Client: The target is a DUF1699 domain-containing protein from Archaea: METNELDDVVVLRSSQKDVLIEEIHQKLNEKTKKVHFSIRPTINILASILTAAPNVEKITCPPSLYERTPQKIKDALEKIGVKFEALLLTPGRPRSHPNWKIQKVYELGKKGYSAKEISEQLNIPLTTVYYYLKKKG

The starting design is a 68-residue minibinder: SNSEMSKMIMAILMRMYRFLRSQIEKLIKRREENGDEDFNKEEIDRLIMLLEPFYAVVRMMRAVRAQQ

Co-folded model of the target and the binder:
């Protein structure tokens, strides 16, 4: 049983579809068991992976892109024994909002500013402001 | 050992593998010619119909090799 989630994973790094298809053909082979890619899944990308790596067991992509993949495709992959899962491989990125901004959300909320006003003033998405205000109280 | 039977089974499986792979590759090529399509319902259904037997053949080929 492997304890390192990145062991044996071929990570496809291209952000453009045509370049990714070429990367698939160059990097994948019959020995490839796990593949990660970072652009929106399309039928061409998935079909290319599946034919270039006929022994693949798991395909992953970032959570937001995983959620946009049609359920029919997810079901088909599961039926043939290929796992399709969400995985975030962004090493060491900074937090979306620094602590001083979070504290300002709390301060402005305490002063009676609306979430919309706070969002505009701090350049934070409205849903994120609601999340912080709800959590605080 | 069943070496002659295994060679015959593998040859049959290899022909099926090549045929199914060719059909999947034709599907991919037609989509490239028609531009970037996230979905075409008919092509999704056709891909699913090709993938099930394709991976079944791949699994049978692995099983035959593992018995040798």
């Amino acid at each position: 049983m492997e304890t390192n989630e990145l062991d044996d994973v071929v990570v496809l790094r291209s952000s453009q579809k045509d370049v990714l298809i070429e990367e698939i053909h160059q990097k994948l082979n019959e020995k490839t068991k796990k593949v990660h890619f970072s652009i929106r899944p399309t039928i061409n990308i998935l079909a290319s992976i599946l034919t270039a790596a006929p022994n693949v067991e798991k395909i992953t992509c970032p959570p937001s892109l995983y959620e946009r993949t049609p359920q029919k495709i997810k079901d088909a992959l599961e039926k043939i024994g290929v796992k399709f899962e969400a995985l975030l491989l962004t090493p060491g990125r900074p937090r979306s909002h620094p602590n001083w901004k979070i504290q300002k959300v709390y301060e402005l909320g305490k002063k009676g500013y609306s979430a919309k006003e706070i969002s505009e003033q701090l350049n934070i998405p409205l849903t994120t402001v609601y999340y912080y205000l709800k959590k605080k109280g | 050992s069943n070496s002659e039977m295994s060679k015959m089974i593998m040859a049959i499986l290899m022909r099926m593998y090549r045929f199914l792979r060719s059909q999947i590759e034709k599907l991919i090529k037609r989509r490239e010619e028609n531009g970037d399509e996230d979905f075409n319902k008919e092509e999704i259904d056709r891909l699913i119909m090709l993938l099930e037997p394709f991976y079944a053949v791949v699994r049978m080929m692995r099983a035959v090799r593992a018995q040798q």

Where does it sit?

Consultant: Two binder helices lie across a largely nonpolar patch formed by target I43, A47, L50, T51, P54 and I80, with target K17, N44, K72 and K79 around it. Every structure and binding outcome here is computed, and none rests on an experiment. Each mutant is compared with the parent, the best design so far, and residues are the binder's unless I call them the target's.

Client: I28 rests against target A47 and S48, and L51 against target L50. Where does I28V/L51R land relative to the starting design?

Consultant: Far below it, with no reliable binding mode predicted. Burying arginine's charge in a nonpolar patch is a plausible cause, though this mutant doesn't separate the two mutations.

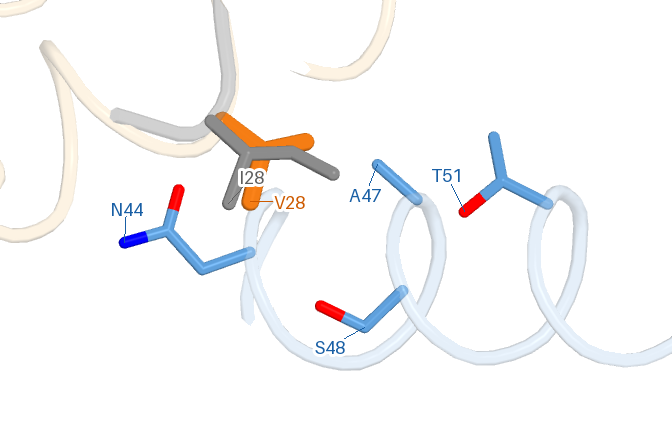
I28V is laid onto the parent's pose near target A47 and S48, with the old side chain gray, the new one orange and target residues blue. The close-ups each come from a single predicted structure, whose polar contacts are dashed; some don't hold up in repeat predictions, and the text doesn't count them.

Client: R31 contacts target I43 and hydrogen-bonds to target N44, while E32 grazes target I21 and N44. Is R31L/E32L a tighter or a looser binder?

Consultant: Neither; predicted affinity is about the same, so the parent stays. L31 only brushes target I43 and N44, while L32 settles against target K17 and I21. The gain may offset the loss.

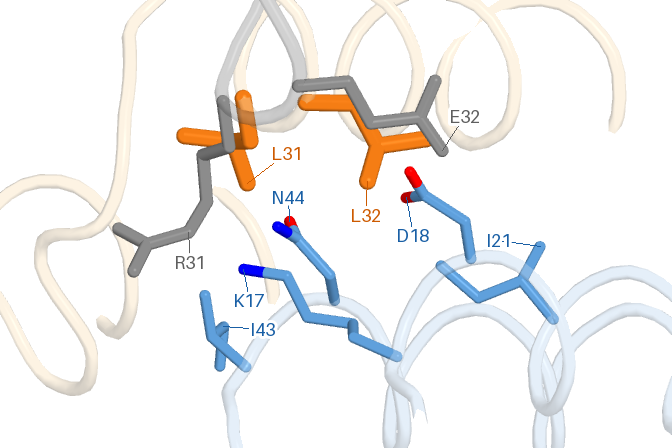
R31L/E32L is shown with target K17, I21, I43 and N44.

Client: F54, in the second helix, leans on target P54. Is F54D tolerated without loss of affinity?

Consultant: No, predicted affinity falls sharply, and no convincing complex emerges. A short, charged aspartate is probably a poor substitute for a ring covering nonpolar surface.

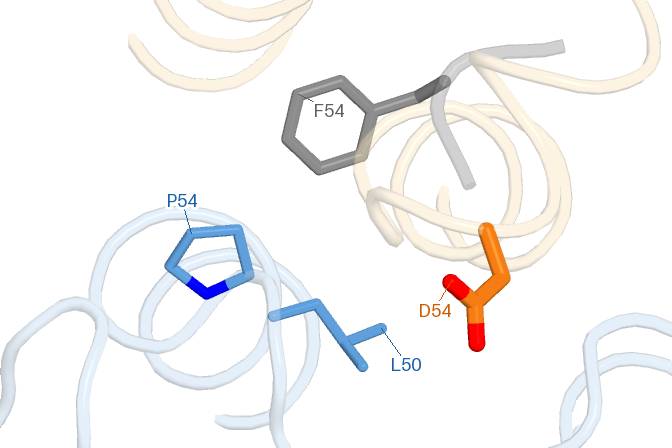
F54D is laid onto the parent's pose beside target L50 and P54.

Client: I44 contacts target K72, while Y17 and R62 just reach target P54 and N55, respectively. Is binding better after Y17L/I44N/R62E?

Consultant: Not better; it is predicted to be about unchanged, and the mutations are dropped. L17 has no lasting contact, N44 skims target I43, and E62 skims target N55. New interactions elsewhere, including a salt bridge from E37 to target K17, may compensate for lost packing.

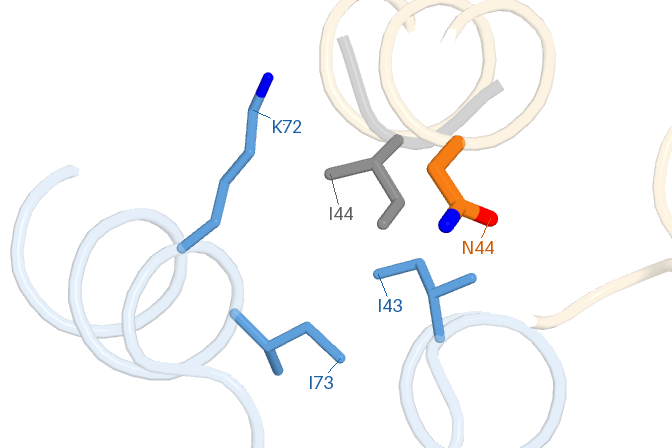
I44N is shown with target I43, K72 and I73.

Client: Y55 lies among target L50, P54, I80 and V82, and hydrogen-bonds to the backbone of target L50 and A53. Y17 grazes target P54, and E25 has no regular partner. Where does Y17F/E25R/Y55F land?

Consultant: Above the parent in the predictions, so it becomes the new parent. F55 keeps the nonpolar contacts without the hydrogen bonds, F17 now sits against target P54, and R25 brushes target T51. This end of the site seems to suit nonpolar rings, but no single mutation can take the credit.

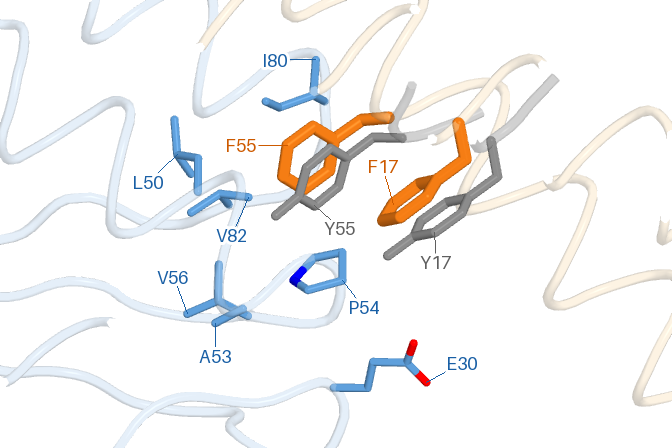
Y17F/Y55F is shown with target L50, P54, I80 and V82.

Client: In this parent, R62 hydrogen-bonds to target N55. Is R62Q tighter or looser?

Consultant: Much looser, as predicted, with no dependable placement on the target. The shorter glutamine may not reach as well in this parent, but one peripheral bond hardly explains so large a drop.

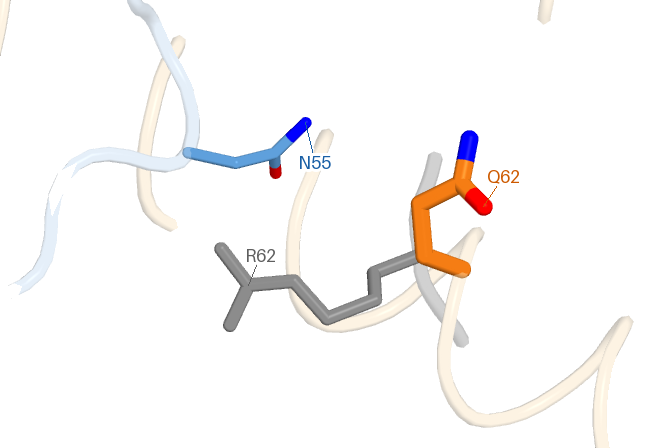
R62Q is laid onto the parent's pose beside target N55.

Client: L51 meets target L50 in the middle of the patch. Is L51A tolerated?

Consultant: No, much of the predicted affinity is lost, and the binder finds no clear position. Alanine probably leaves a hollow where leucine fills the interface.

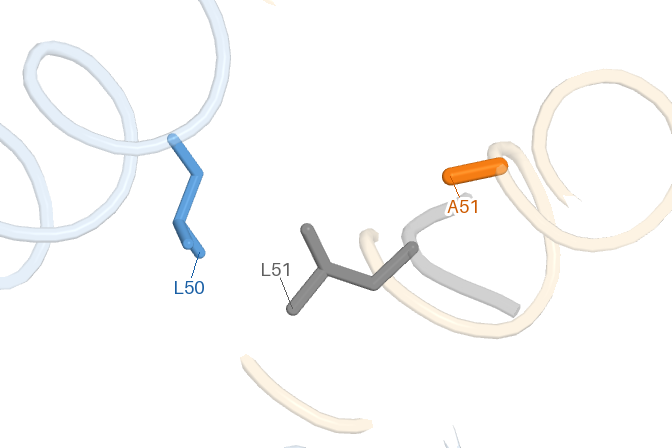
L51A is laid onto the parent's pose beside target L50.

Client: I24 touches target T51, loop residue D38 forms salt bridges with target R40 and R68, and F54 covers target T51 and P54. Is binding better after I24L/D38W/F54L?

Consultant: No, it is predicted to be far worse, with no trustworthy pose. Tryptophan cannot make those salt bridges, and both leucines reshape nonpolar contacts, so any of the three could be responsible.

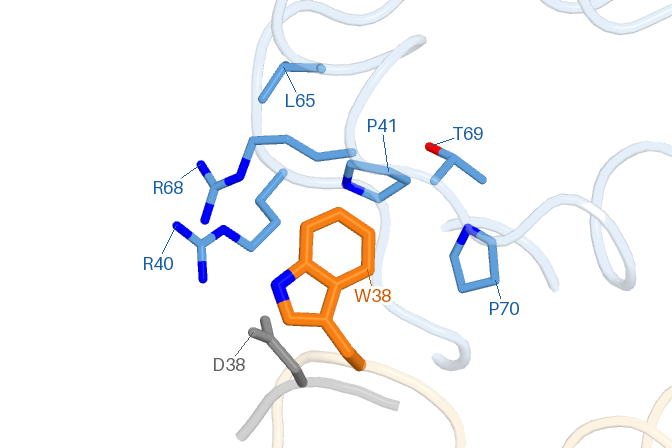
D38W is shown with target R40, R68 and P70.

Client: Where does I24N land, changing only that first-helix contact with target T51?

Consultant: Far below the parent, and the predicted docking is uncertain. Asparagine's polar amide probably cannot replace isoleucine's hydrocarbon against the threonine.

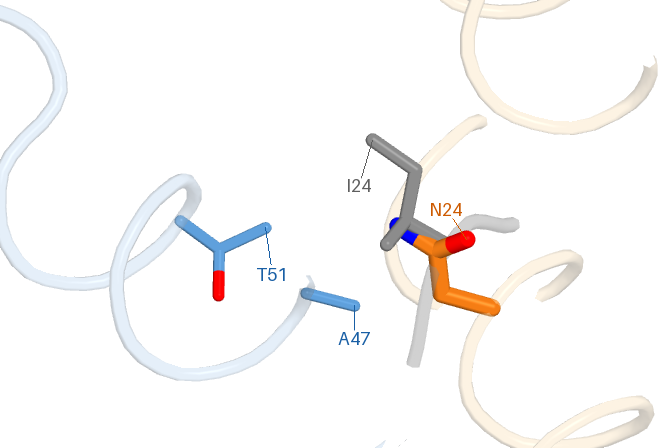
I24N is laid onto the parent's pose near target A47 and T51.

Client: D36, in the loop, forms a salt bridge with target K17. Is D36R tighter or looser?

Consultant: Neither; modelled affinity roughly matches the parent, which stays. R36 loses the bridge and only grazes target K17. That pair probably contributes little, as is common for salt bridges exposed to water.

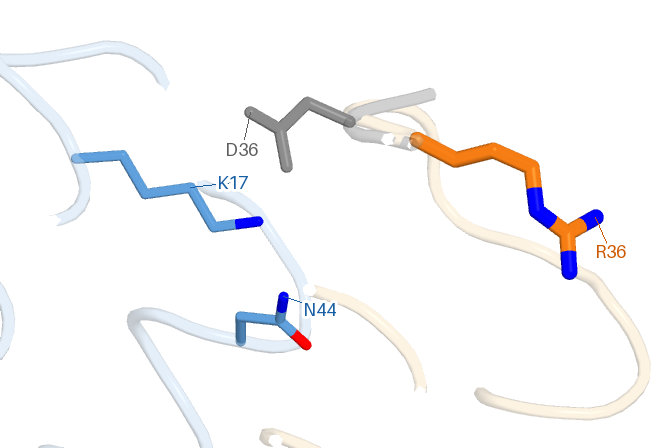
D36R is shown with target K17 and N44.

Client: M14 has no consistent target contact, and I44 lies against target P70, K72 and I73. Is M14R/I44E tolerated?

Consultant: Yes, and predicted affinity even improves, making this the parent. R14 stays clear of the target, while E44 meets target I43. I48 also gains target I43, and L51 gains target A47. Glutamate may suit the positive charge of nearby target K72, but its effect isn't separated from that of M14R.

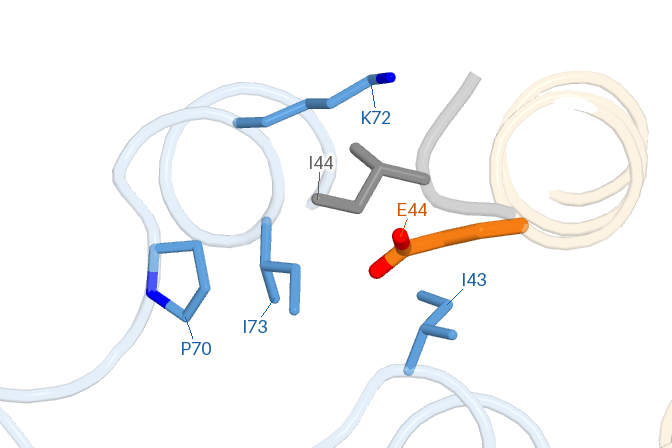
I44E is shown with target I43, P70, K72 and I73.

Client: I28 sits against target A47 and S48, and its backbone hydrogen-bonds to target N44. Is binding better after I28M?

Consultant: No, the prediction is worse. M28 still touches target A47 and S48, but both its backbone and R31 lose their hydrogen bonds to target N44. The longer side chain may nudge this part of the helix out of position.

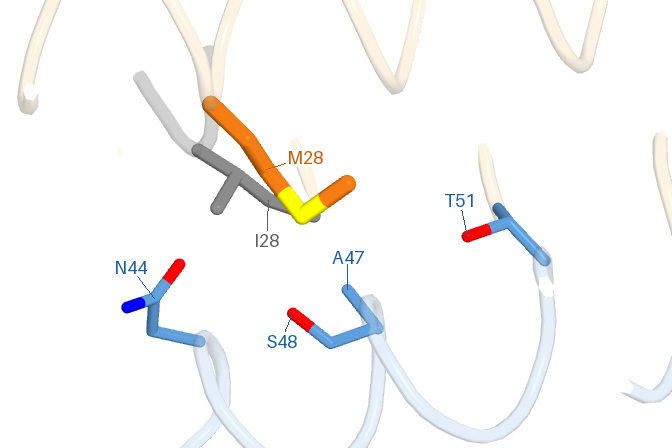
I28M is shown with target N44, A47 and S48.

Client: Returning to I24 and its contact with target T51, where does I24T land?

Consultant: Far below the parent, without a credible predicted complex. Threonine keeps isoleucine's branching but is smaller and more polar. Together with I24N, this suggests the position needs nonpolar bulk.

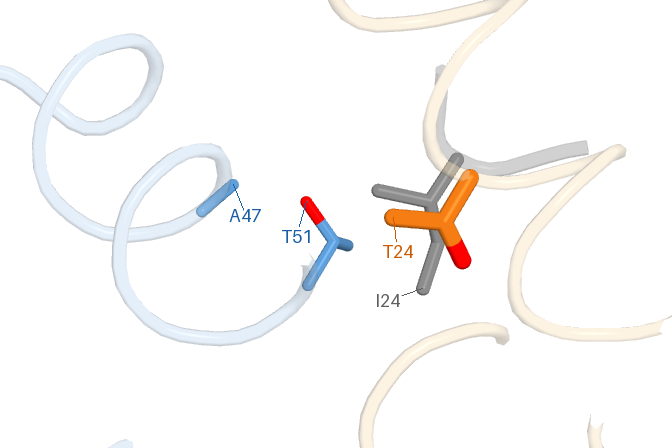
I24T is shown with target A47 and T51.

Client: I28V alone trims the side chain facing target A47 and S48. Tighter or looser?

Consultant: Tighter in the prediction, and it is carried forward. V28 lies against target N44, while E32 gains contact with target I21 and a salt bridge to target K17. The smaller side chain may let the helix settle closer. This also points to L51R as the trouble in I28V/L51R, although the parent differs.

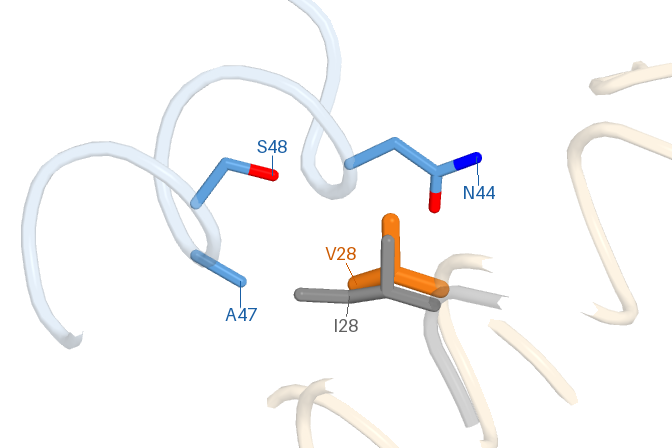
I28V is shown with target N44, A47 and S48.

Client: R31 hydrogen-bonds to target N44, and K41 just reaches target K72. Is R31F/K41E tolerated?

Consultant: No, predicted affinity is lost. F31 touches target N44 without the hydrogen bond, and E32 loses its links to target K17 and N44. E41 only skims target K72. Disruption of the polar network is the likelier cause, though the mutations aren't separated.

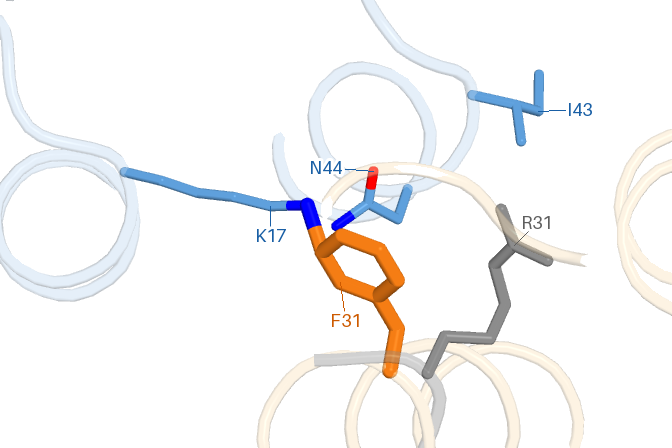
R31F is shown with target K17, I43 and N44.

Client: L47 contacts target I43 and A47, and L51 contacts target A47 and L50. Is binding better after L47V/L51Y?

Consultant: No, it is computed to be far worse, with no well-defined binding mode. Tyrosine may crowd the centre, while valine shortens the reach and is less favorable in a helix. Either could matter.

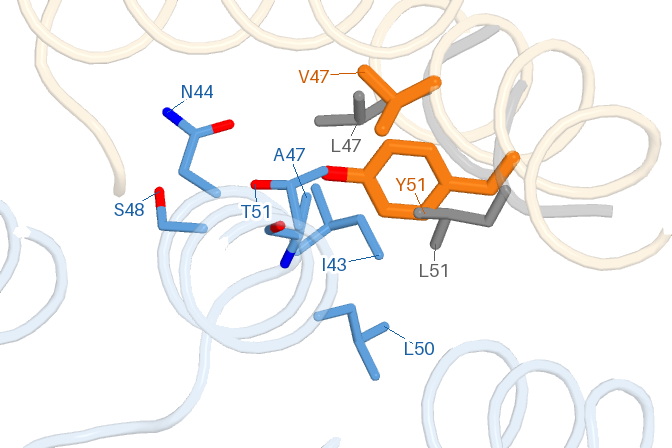
L47V/L51Y is laid onto the parent's pose near target I43, A47 and L50.

Client: F55 nestles among target L50, I80 and V82. Where does F55M land?

Consultant: Above the parent in predicted binding, and it takes over as parent. M55 keeps target L50 and I80. F54 shifts from target P54 to target L50, L51 gains target I43, and R25 hydrogen-bonds to target T51. Flexible methionine may allow the surrounding residues to fit better.

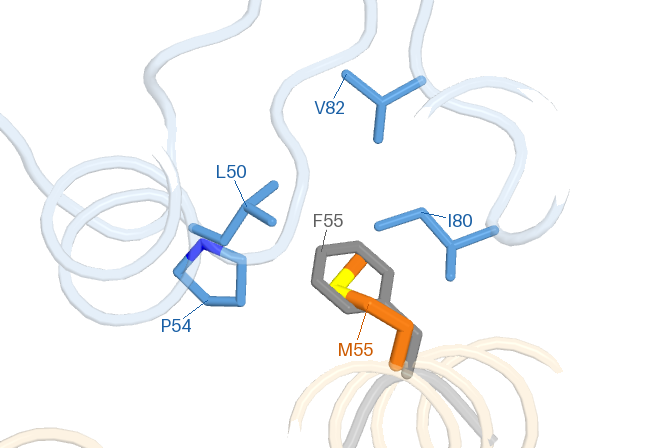
F55M is shown with target L50, P54, I80 and V82.

Client: D36 pairs with target K17, and R62 hydrogen-bonds to target N55. Is D36E/R62Q tighter or looser?

Consultant: Neither; expected affinity is about level, so the parent stays. E36 loses regular contact, Q62 keeps the bond to target N55, and R59 gains one to the backbone of target G81. Glutamine can evidently serve here, so the cost of R62Q seems to depend on the rest of the sequence.

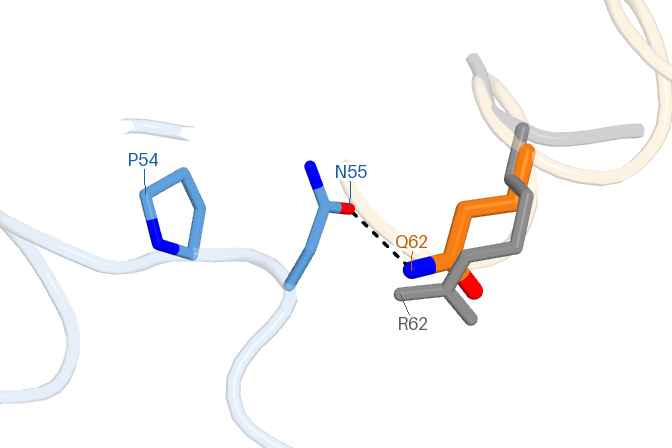
R62Q is shown with target P54 and N55.

Client: F54 now rests on target L50 and T51. Is F54M tolerated?

Consultant: Yes, with predicted affinity about unchanged, though it isn't adopted. M54 covers the same residues, while some contacts elsewhere slip, including the hydrogen bond from R25 to target T51. Set beside F54D, this suggests that nonpolar bulk matters more than an aromatic ring.

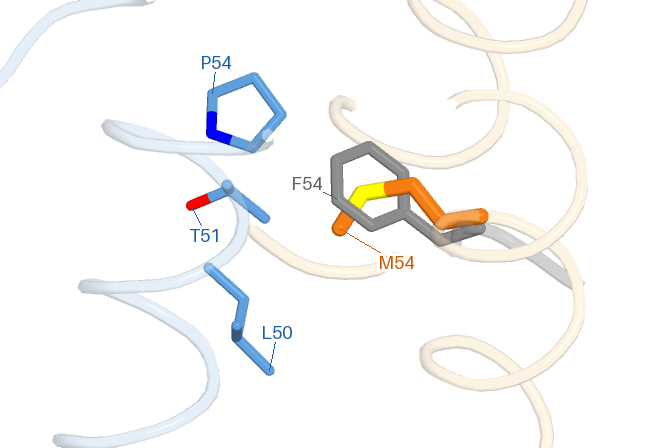
F54M is shown with target L50, T51 and P54.

Client: Which design comes out best overall?

Consultant: The one carrying M14R/Y17F/E25R/I28V/I44E/Y55M, which is predicted to bind far better than the start, with a confidently modelled interface. Its sequence is: SNSEMSKMIMAILRRMFRFLRSQIRKLVKRREENGDEDFNKEEEDRLIMLLEPFMAVVRMMRAVRAQQ

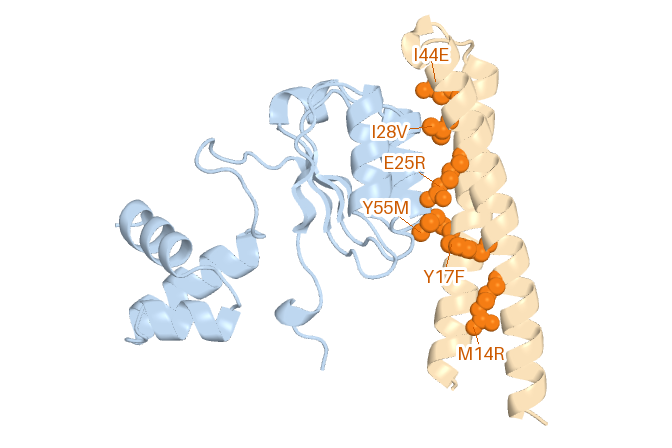
The whole final complex shows the target in pale blue and the binder in pale orange, with side chains that differ from the start as orange spheres.

Client: So what does this target want from a binder?

Consultant: The predictions favor a closely fitted nonpolar centre, with L47, I48 and L51 over target I43, A47 and L50, and I24 against target T51. They favor leucine at 51, a large nonpolar residue such as phenylalanine or methionine at 54, and methionine over phenylalanine at 55, beside target L50 and I80. At 28, compact valine does better than isoleucine, and methionine does worse.

Around that centre, the favored design has polar partners: R31 and E32 at target N44, E32 at target K17, E44 and D45 at target K72, E52 at target K79, and a hydrogen-bonding side chain at 62 for target N55. Not all of these are tested individually, and loop position 36 appears forgiving.

The predictions argue against small polar residues at 24, alanine at 51 and aspartate at 54. Arginine or tyrosine at 51 and phenylalanine at 31 also look risky, though each appears only alongside another mutation.